# A helical minibinder against a bacterial nucleoid-associated protein

The starting design was a 63-residue, two-helix minibinder lying against a largely helical site on a bacterial nucleoid-associated protein.

Target sequence: MFNKLKQIKDLRNQAKTMQAQLAEIVVVGKGNGGKIMVTLDGNQVVQGVKVEEGQSTSEIENGFKNAMQDATKQLQREMAMKMKDLGGLEAFKEMLG

Starting design: MKKIKELLKNVKEILRVAEKLADYEVKGADDGEELEKIIKEFLEIKERIKEVAEEAKEEIENQ

The predicted pose of the binder on its target:
Amino acid sequence: MFNKLKQIKDLRNQAKTMQAQLAEIVVVGKGNGGKIMVTLDGNQVVQGVKVEEGQSTSEIENGFKNAMQDATKQLQREMAMKMKDLGGLEAFKEMLG
Amino acid sequence: MKKIKELLKNVKEILRVAEKLADYEVKGADDGEELEKIIKEFLEIKERIKEVAEEAKEEIENQ
């Protein structure tokens, strides 16, 4: 049916738009005093990991866990800040259609 | 930040469902029942996200 195909197209476009908007939200979490940095976006995708030289495998493993926790907290704070802005909630809802 | 966590969880879910919708169209599926089920799931999560976003704003404003 024509209306079903239009609905599918509209929903796919809404998802693409939401994904693109969320990808613009970027945070950097830190571990091991900044020797490990994790870049996380609003889609909760790890965009990058930076590791300074001279760390043992165990130090890197633990530091990555901490950097991810830090990045997750920063993402939560960034989302909270955007919701606190009066226009931020409306922009987010508009993104969803 | 309890509601913000819930918001992020639902965003992850709707993106997963969007992938199911894209996969369905590429395969040219014959099963309209499954397509309607996927569309319904997407729309339900979308409404939940809107609701949680309002709750998150209220949570933040009460700080």
């Amino acid at each position: 049916m024509f209306n079903k195909l239009k609905q599918i197209k509209d929903l796919r476009n809404q998802a693409k738009t939401m994904q693109a908007q969320l990808a613009e939200i970027v945070v950097v979490g830190k571990g091991n005093g900044g020797k490990i940095m994790v870049t996380l976006d609003g889609n909760q995708v790890v965009q990058g990991v930076k590791v300074e030289e001279g760390q043992s495998t165990s130090e890197i493993e633990n530091g990555f866990k901490n950097a991810m926790q830090d990045a997750t907290k920063q993402l939560q704070r960034e989302m909270a800040m955007k919701m606190k802005d009066l226009g931020g909630l409306e922009a987010f809802k508009e993104m969803l259609g | 930040m309890k509601k913000i966590k819930e918001l992020l969880k639902n965003v992850k879910e709707i993106l997963r469902v969007a992938e199911k919708l894209a996969d369905y169209e590429v395969k040219g599926a014959d099963d309209g029942e499954e397509l309607e089920k996927i569309i319904k799931e997407f729309l339900e999560i979308k409404e939940r996200i809107k609701e949680v976003a309002e709750e998150a704003k209220e949570e933040i404003e009460n700080q």

The binder's first helix ran from the target's Q76, M79 and A80, past M18, to R12. Its second helix passed from the target's K4 and L11, across L96 and F92, to M83 and K84. The contact was mostly nonpolar, with salt bridges to the target's K4, R12 and K93.

All structures and changes in binding described here were computed, not measured. Each mutant was built from and compared with the best design so far, called the reference. Swaps always refer to binder residues.

## 1. L21F/K57D

The binder's L21 rested against the target's I8, L11 and R12, and its K57 lay along the target's L89. The pair of swaps was predicted to be deleterious, and no reliable pose emerged. The ring may have crowded its site, or the short, charged aspartate may have been a poor neighbor for leucine; the two effects could not be separated.

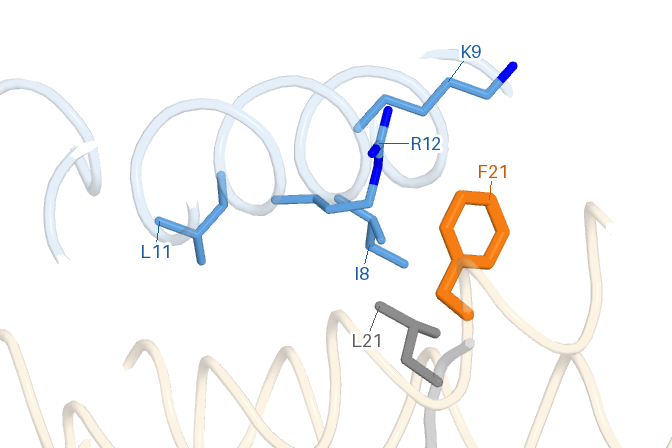
L21F beside the target's I8, L11 and R12, with the old side chain in gray, the new one in orange and target residues in blue. Dashes in these pictures mark polar contacts in a single prediction; the description keeps to bonds found in a majority of the models.

## 2. L8T/V11D

The binder's L8 touched the target's L75, Q76 and M79 and made a backbone hydrogen bond to Q44, while its V11 only grazed the target's L22 and F92. This mutant was expected to reduce affinity and could not be placed with confidence. Both swaps brought polar groups into greasy surroundings, where shedding water would probably have been costly.

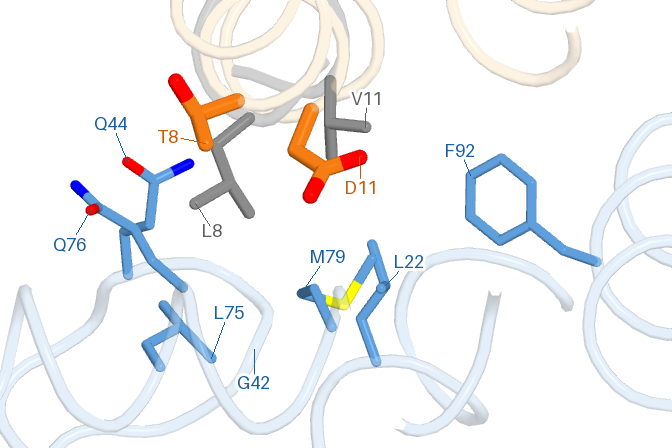
L8T/V11D laid onto the reference pose, near the target's L22, L75, M79 and F92.

## 3. F42L

In the binder's second helix, F42 covered the target's L11 and A15. Leucine was computed to be unfavorable here, leaving the binding mode uncertain. Since both residues are hydrophobic, the ring's size or flat shape probably mattered.

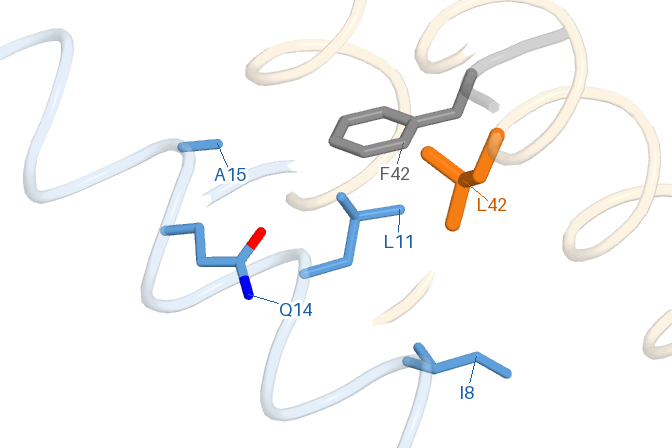
F42L with the target's I8, L11, Q14 and A15.

## 4. K46T/A53F

The binder's K46 lay against the target's L96 and hydrogen-bonded to both its backbone and the target's Q14. The binder's A53 touched the target's F92. Together the swaps were predicted to be deleterious, with no dependable pose. Threonine may have been too short to keep the hydrogen bonds, or phenylalanine too large for the space alanine had occupied.

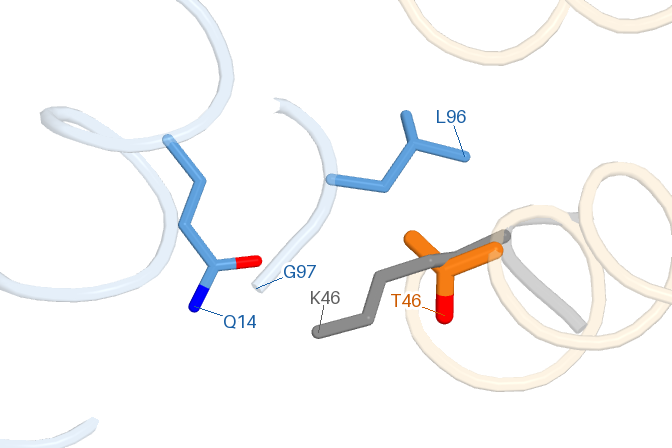
K46T laid onto the reference pose, beside the target's Q14, L96 and G97.

## 5. L8A

This swap trimmed the binder leucine that sat among the target's L75, Q76 and M79. The prediction was reduced affinity, and the complex was poorly defined. Alanine suits a helix and adds no polarity, so lost nonpolar bulk was the likely cause, a loss that threonine had also imposed.

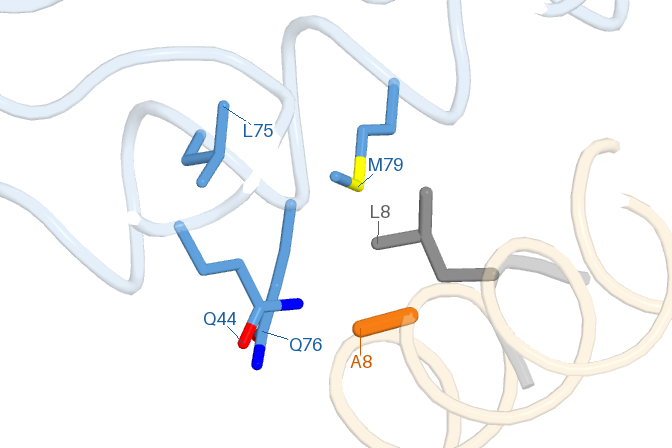
L8A with the target's Q44, L75, Q76 and M79.

## 6. I60K

Near the binder's C-terminus, I60 met the target's A80, M83 and K84. Lysine was computed to be unfavorable and yielded no trustworthy pose. It plausibly put a charge on a nonpolar patch, close to the like charge of the target's K84.

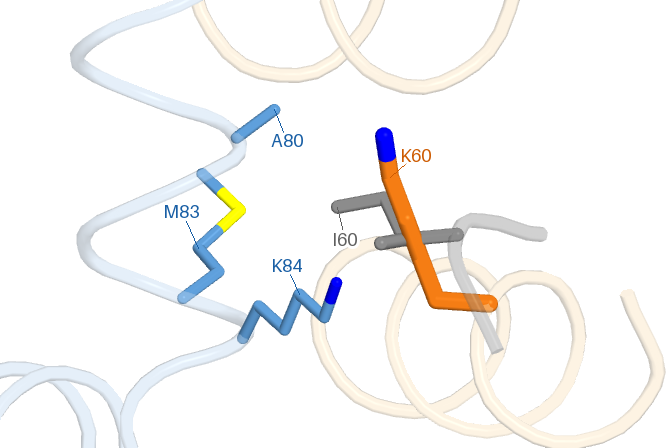
I60K facing the target's A80, M83 and K84.

## 7. K50L

The binder's K50 leaned on the target's L96 and hydrogen-bonded to the backbone of G97. The swap was predicted to be neutral and was not kept. Leucine lost that bond but touched the target's K93 as well as L96, and the binder's L15 picked up the target's Q19. The added packing may have balanced the missing bond.

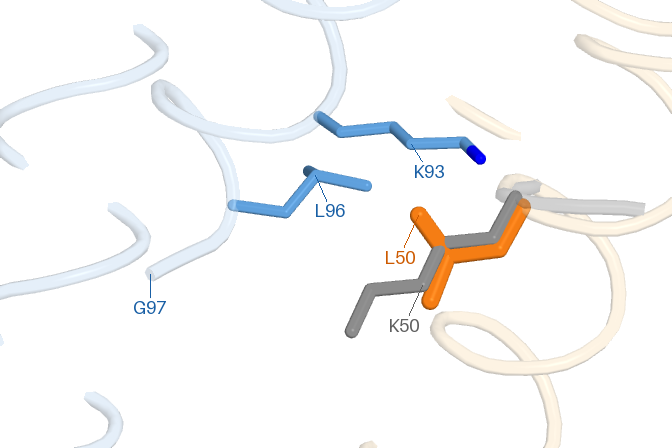
K50L near the target's K93, L96 and G97.

## 8. I4W

Early in the first helix, the binder's I4 nestled against the target's Q76, M79 and A80. Tryptophan was expected to reduce affinity, and its placement was uncertain. The broad indole ring was probably more than this site could accommodate.

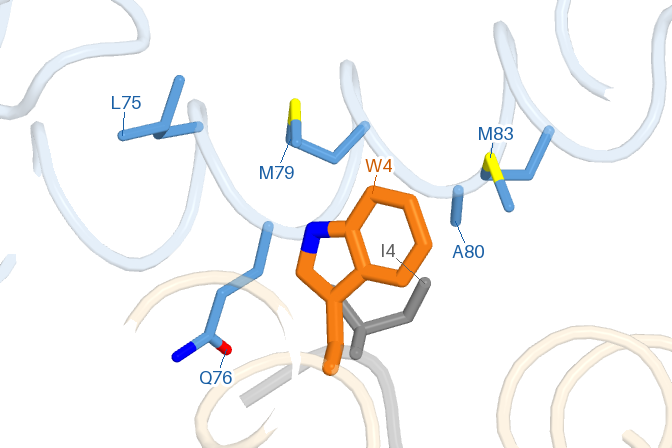
I4W with the target's L75, Q76, M79, A80 and M83.

## 9. K5L

The binder's K5 had a single partner, the target's Q76. Leucine was expected to enhance affinity greatly, and this mutant became the reference.

L5 still touched only Q76, so its own contacts did not explain the size of the effect. Elsewhere, the binder's L7 and A56 reached the target's M83, its L15 reached the target's Q19, and its L8 lost the backbone bond to the target's Q44. Removing a charge from the edge of the interface may have let the helices settle more closely.

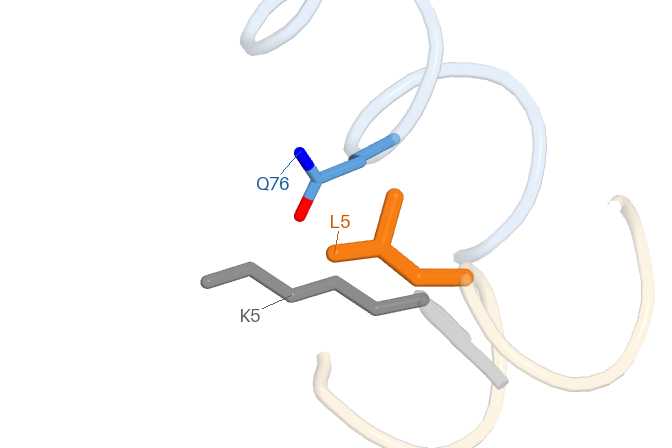
K5L beside the target's Q76.

## 10. V11M

In the new reference, the binder's V11 contacted the target's M18 and L22. Methionine was computed to be favorable and was carried forward with L5. It kept both partners and added the target's F92, while the binder's L8 and L15 gained contact with the target's M79 and M18, respectively. A long, flexible, nonpolar side chain apparently bridged a space that valine had only partly filled.

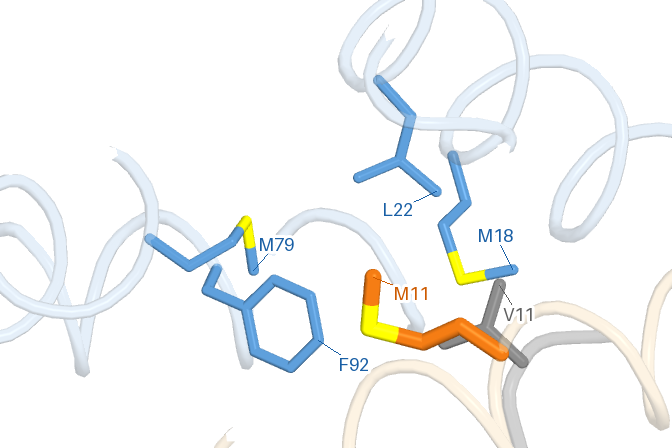
V11M among the target's M18, L22, M79 and F92.

## 11. E36K/I60T

The binder's E36 formed a salt bridge with the target's K4, and its I60 still lay on the target's A80, M83 and K84. The combination was predicted to be strongly deleterious, and no credible pose was found. Charge reversal could have turned attraction into repulsion, while threonine brought a hydroxyl to a nonpolar contact. Neither swap was tested alone.

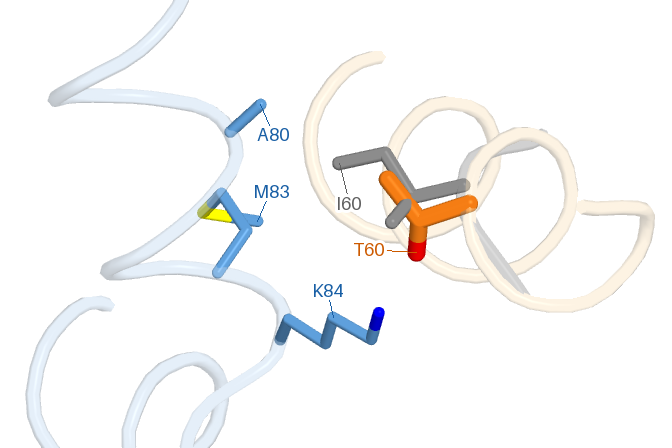
I60T laid onto the reference pose, next to the target's A80, M83 and K84.

## 12. I60V

This swap shortened the binder isoleucine facing the target's A80, M83 and K84 by one carbon. Its predicted effect was neutral, and the reference stood. Valine retained A80 and K84 but lost M83, and the binder's distant A29 gained the target's K4. Read alongside the lysine and threonine mutants, this suggested that nonpolar character mattered more here than exact size.

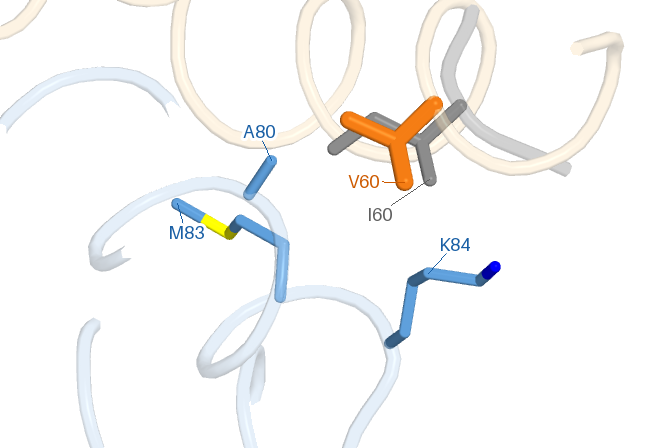
I60V with the target's A80, M83 and K84.

## 13. M11V/I14L

The binder's M11 spanned the target's M18, L22 and F92, and its I14 also touched the target's M18. Affinity was expected to stay about the same, so neither swap was adopted.

The restored valine lost the target's F92, and L14 merely brushed the target's L96. The binder's L8 gained the target's L22, while its L15 lost the target's M18. Because methionine had earlier outperformed valine, L14 may have offset the reversion, although its sparse contacts did not show how.

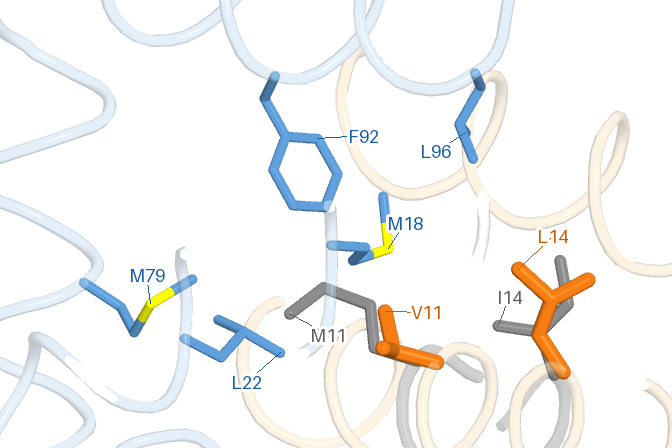
M11V/I14L near the target's M18, L22, F92 and L96.

## 14. F42I

Isoleucine replaced the binder phenylalanine lying over the target's L11 and A15. The swap was computed to be highly unfavorable, with no well-defined pose. Like leucine, isoleucine probably could not reproduce the ring's broad surface, and its branching near the backbone may have further limited the fit.

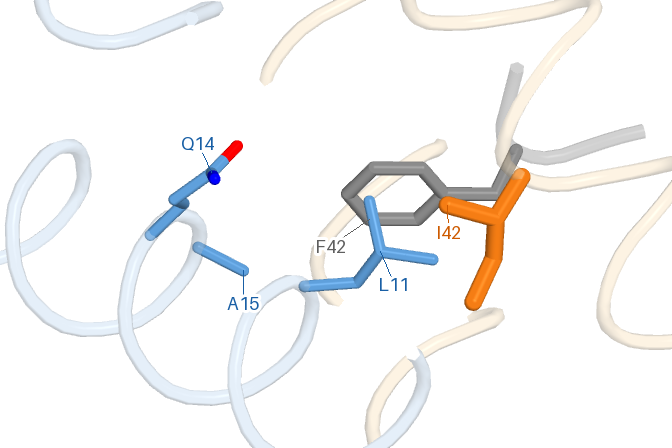
F42I with the target's L11, Q14 and A15.

## 15. K57R

The binder's K57 rested on the target's L89. Arginine was predicted to be neutral, leaving the reference unchanged. It reached the target's M83 as well as L89, and the binder's L43 gained the target's L11. The longer side chain preserved the charge, but its extra contact brought no clear computed advantage.

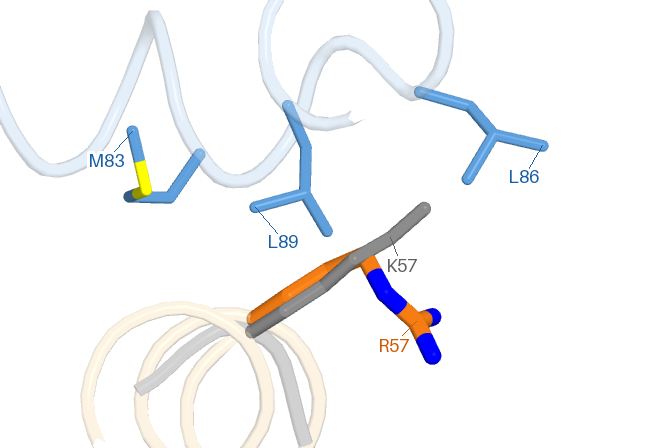
K57R beside the target's M83, L86 and L89.

## 16. F42Y

This swap added a hydroxyl to the binder ring that covered the target's L11 and A15. It was expected to reduce affinity. Tyrosine still touched the target's L11 and hydrogen-bonded to its backbone, but it lost A15, and the binder's I39 also lost the target's L11. Accommodating the hydroxyl seemed to cost more in packing than the bond returned.

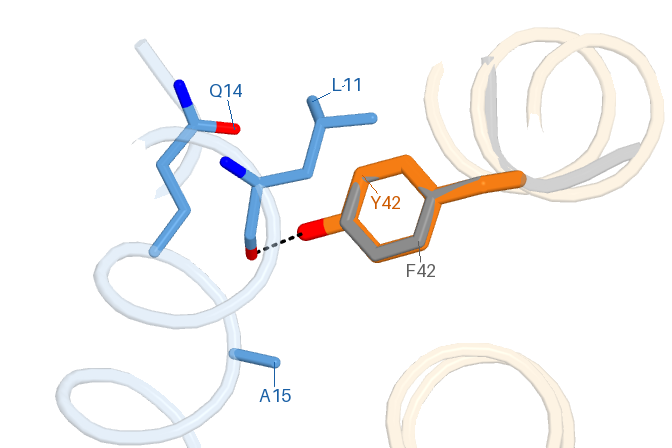
F42Y with the target's L11, Q14 and A15.

## 17. I14L/K57R

The binder's I14 touched the target's M18, and its K57 the target's L89. Changing both was predicted to be beneficial, and the mutant became the reference.

L14 kept the target's M18, while R57 contacted the target's M83 and L89. Arginine alone had been neutral, which pointed to L14 or to cooperation between the swaps. Leucine generally favors helices more than isoleucine does, but it was never tested alone, and the contacts did not settle the cause.

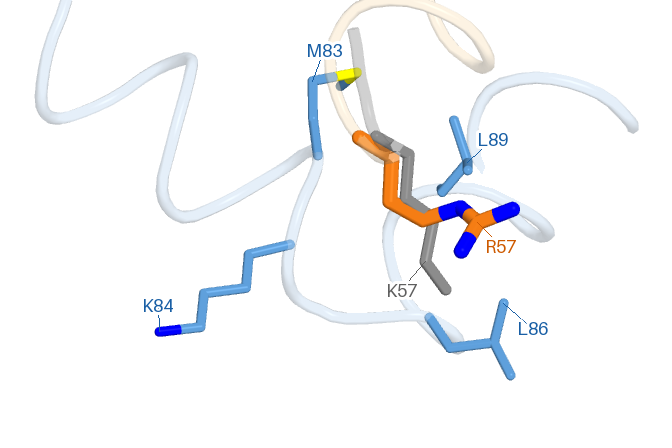
K57R with the target's M83, K84, L86 and L89.

## The resulting design

The best design carried K5L/V11M/I14L/K57R. Its interface was modelled with confidence, and it was expected to bind far more strongly than the starting design.

Final design: MKKILELLKNMKELLRVAEKLADYEVKGADDGEELEKIIKEFLEIKERIKEVAEEAREEIENQ

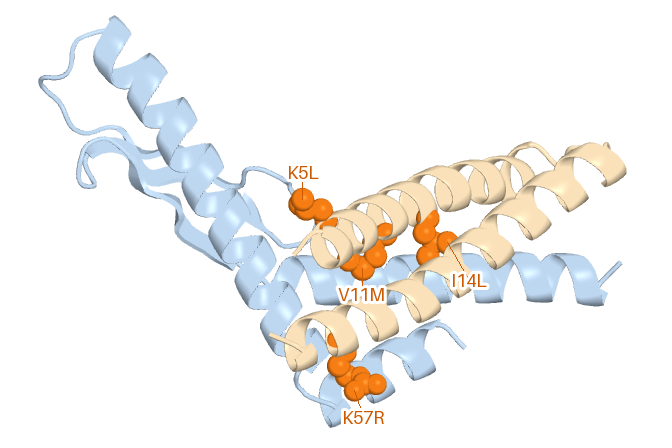
The whole final complex, with the target in pale blue, the binder in pale orange and side chains that differ from the start as orange spheres.

## What the target favored

The predictions favored closely fitted nonpolar side chains. On the binder's first helix, these were I4, L5 and L8 along the target's L75–A80 stretch, and M11 reaching the target's M18, L22 and F92, with the binder's L14 alongside. On the second helix, position 42 preferred phenylalanine over the target's L11 and A15, position 60 accepted isoleucine or valine, and position 50 tolerated lysine or leucine.

The best design also kept the binder's E25, E36 and E54 opposite the target's R12, K4 and K93, with K46 supplying hydrogen bonds and R57 lying on the target's M83 and L89. None of these was shown individually to be necessary.

The predictions argued against tryptophan at binder position 4, shrinking position 8, lysine at position 60, and leucine, isoleucine or tyrosine at position 42. Less certainly, because the swaps came in pairs, they disfavored aspartate at 11 or 57, phenylalanine at 21 or 53, threonine at 46 or 60, and charge reversal at 36.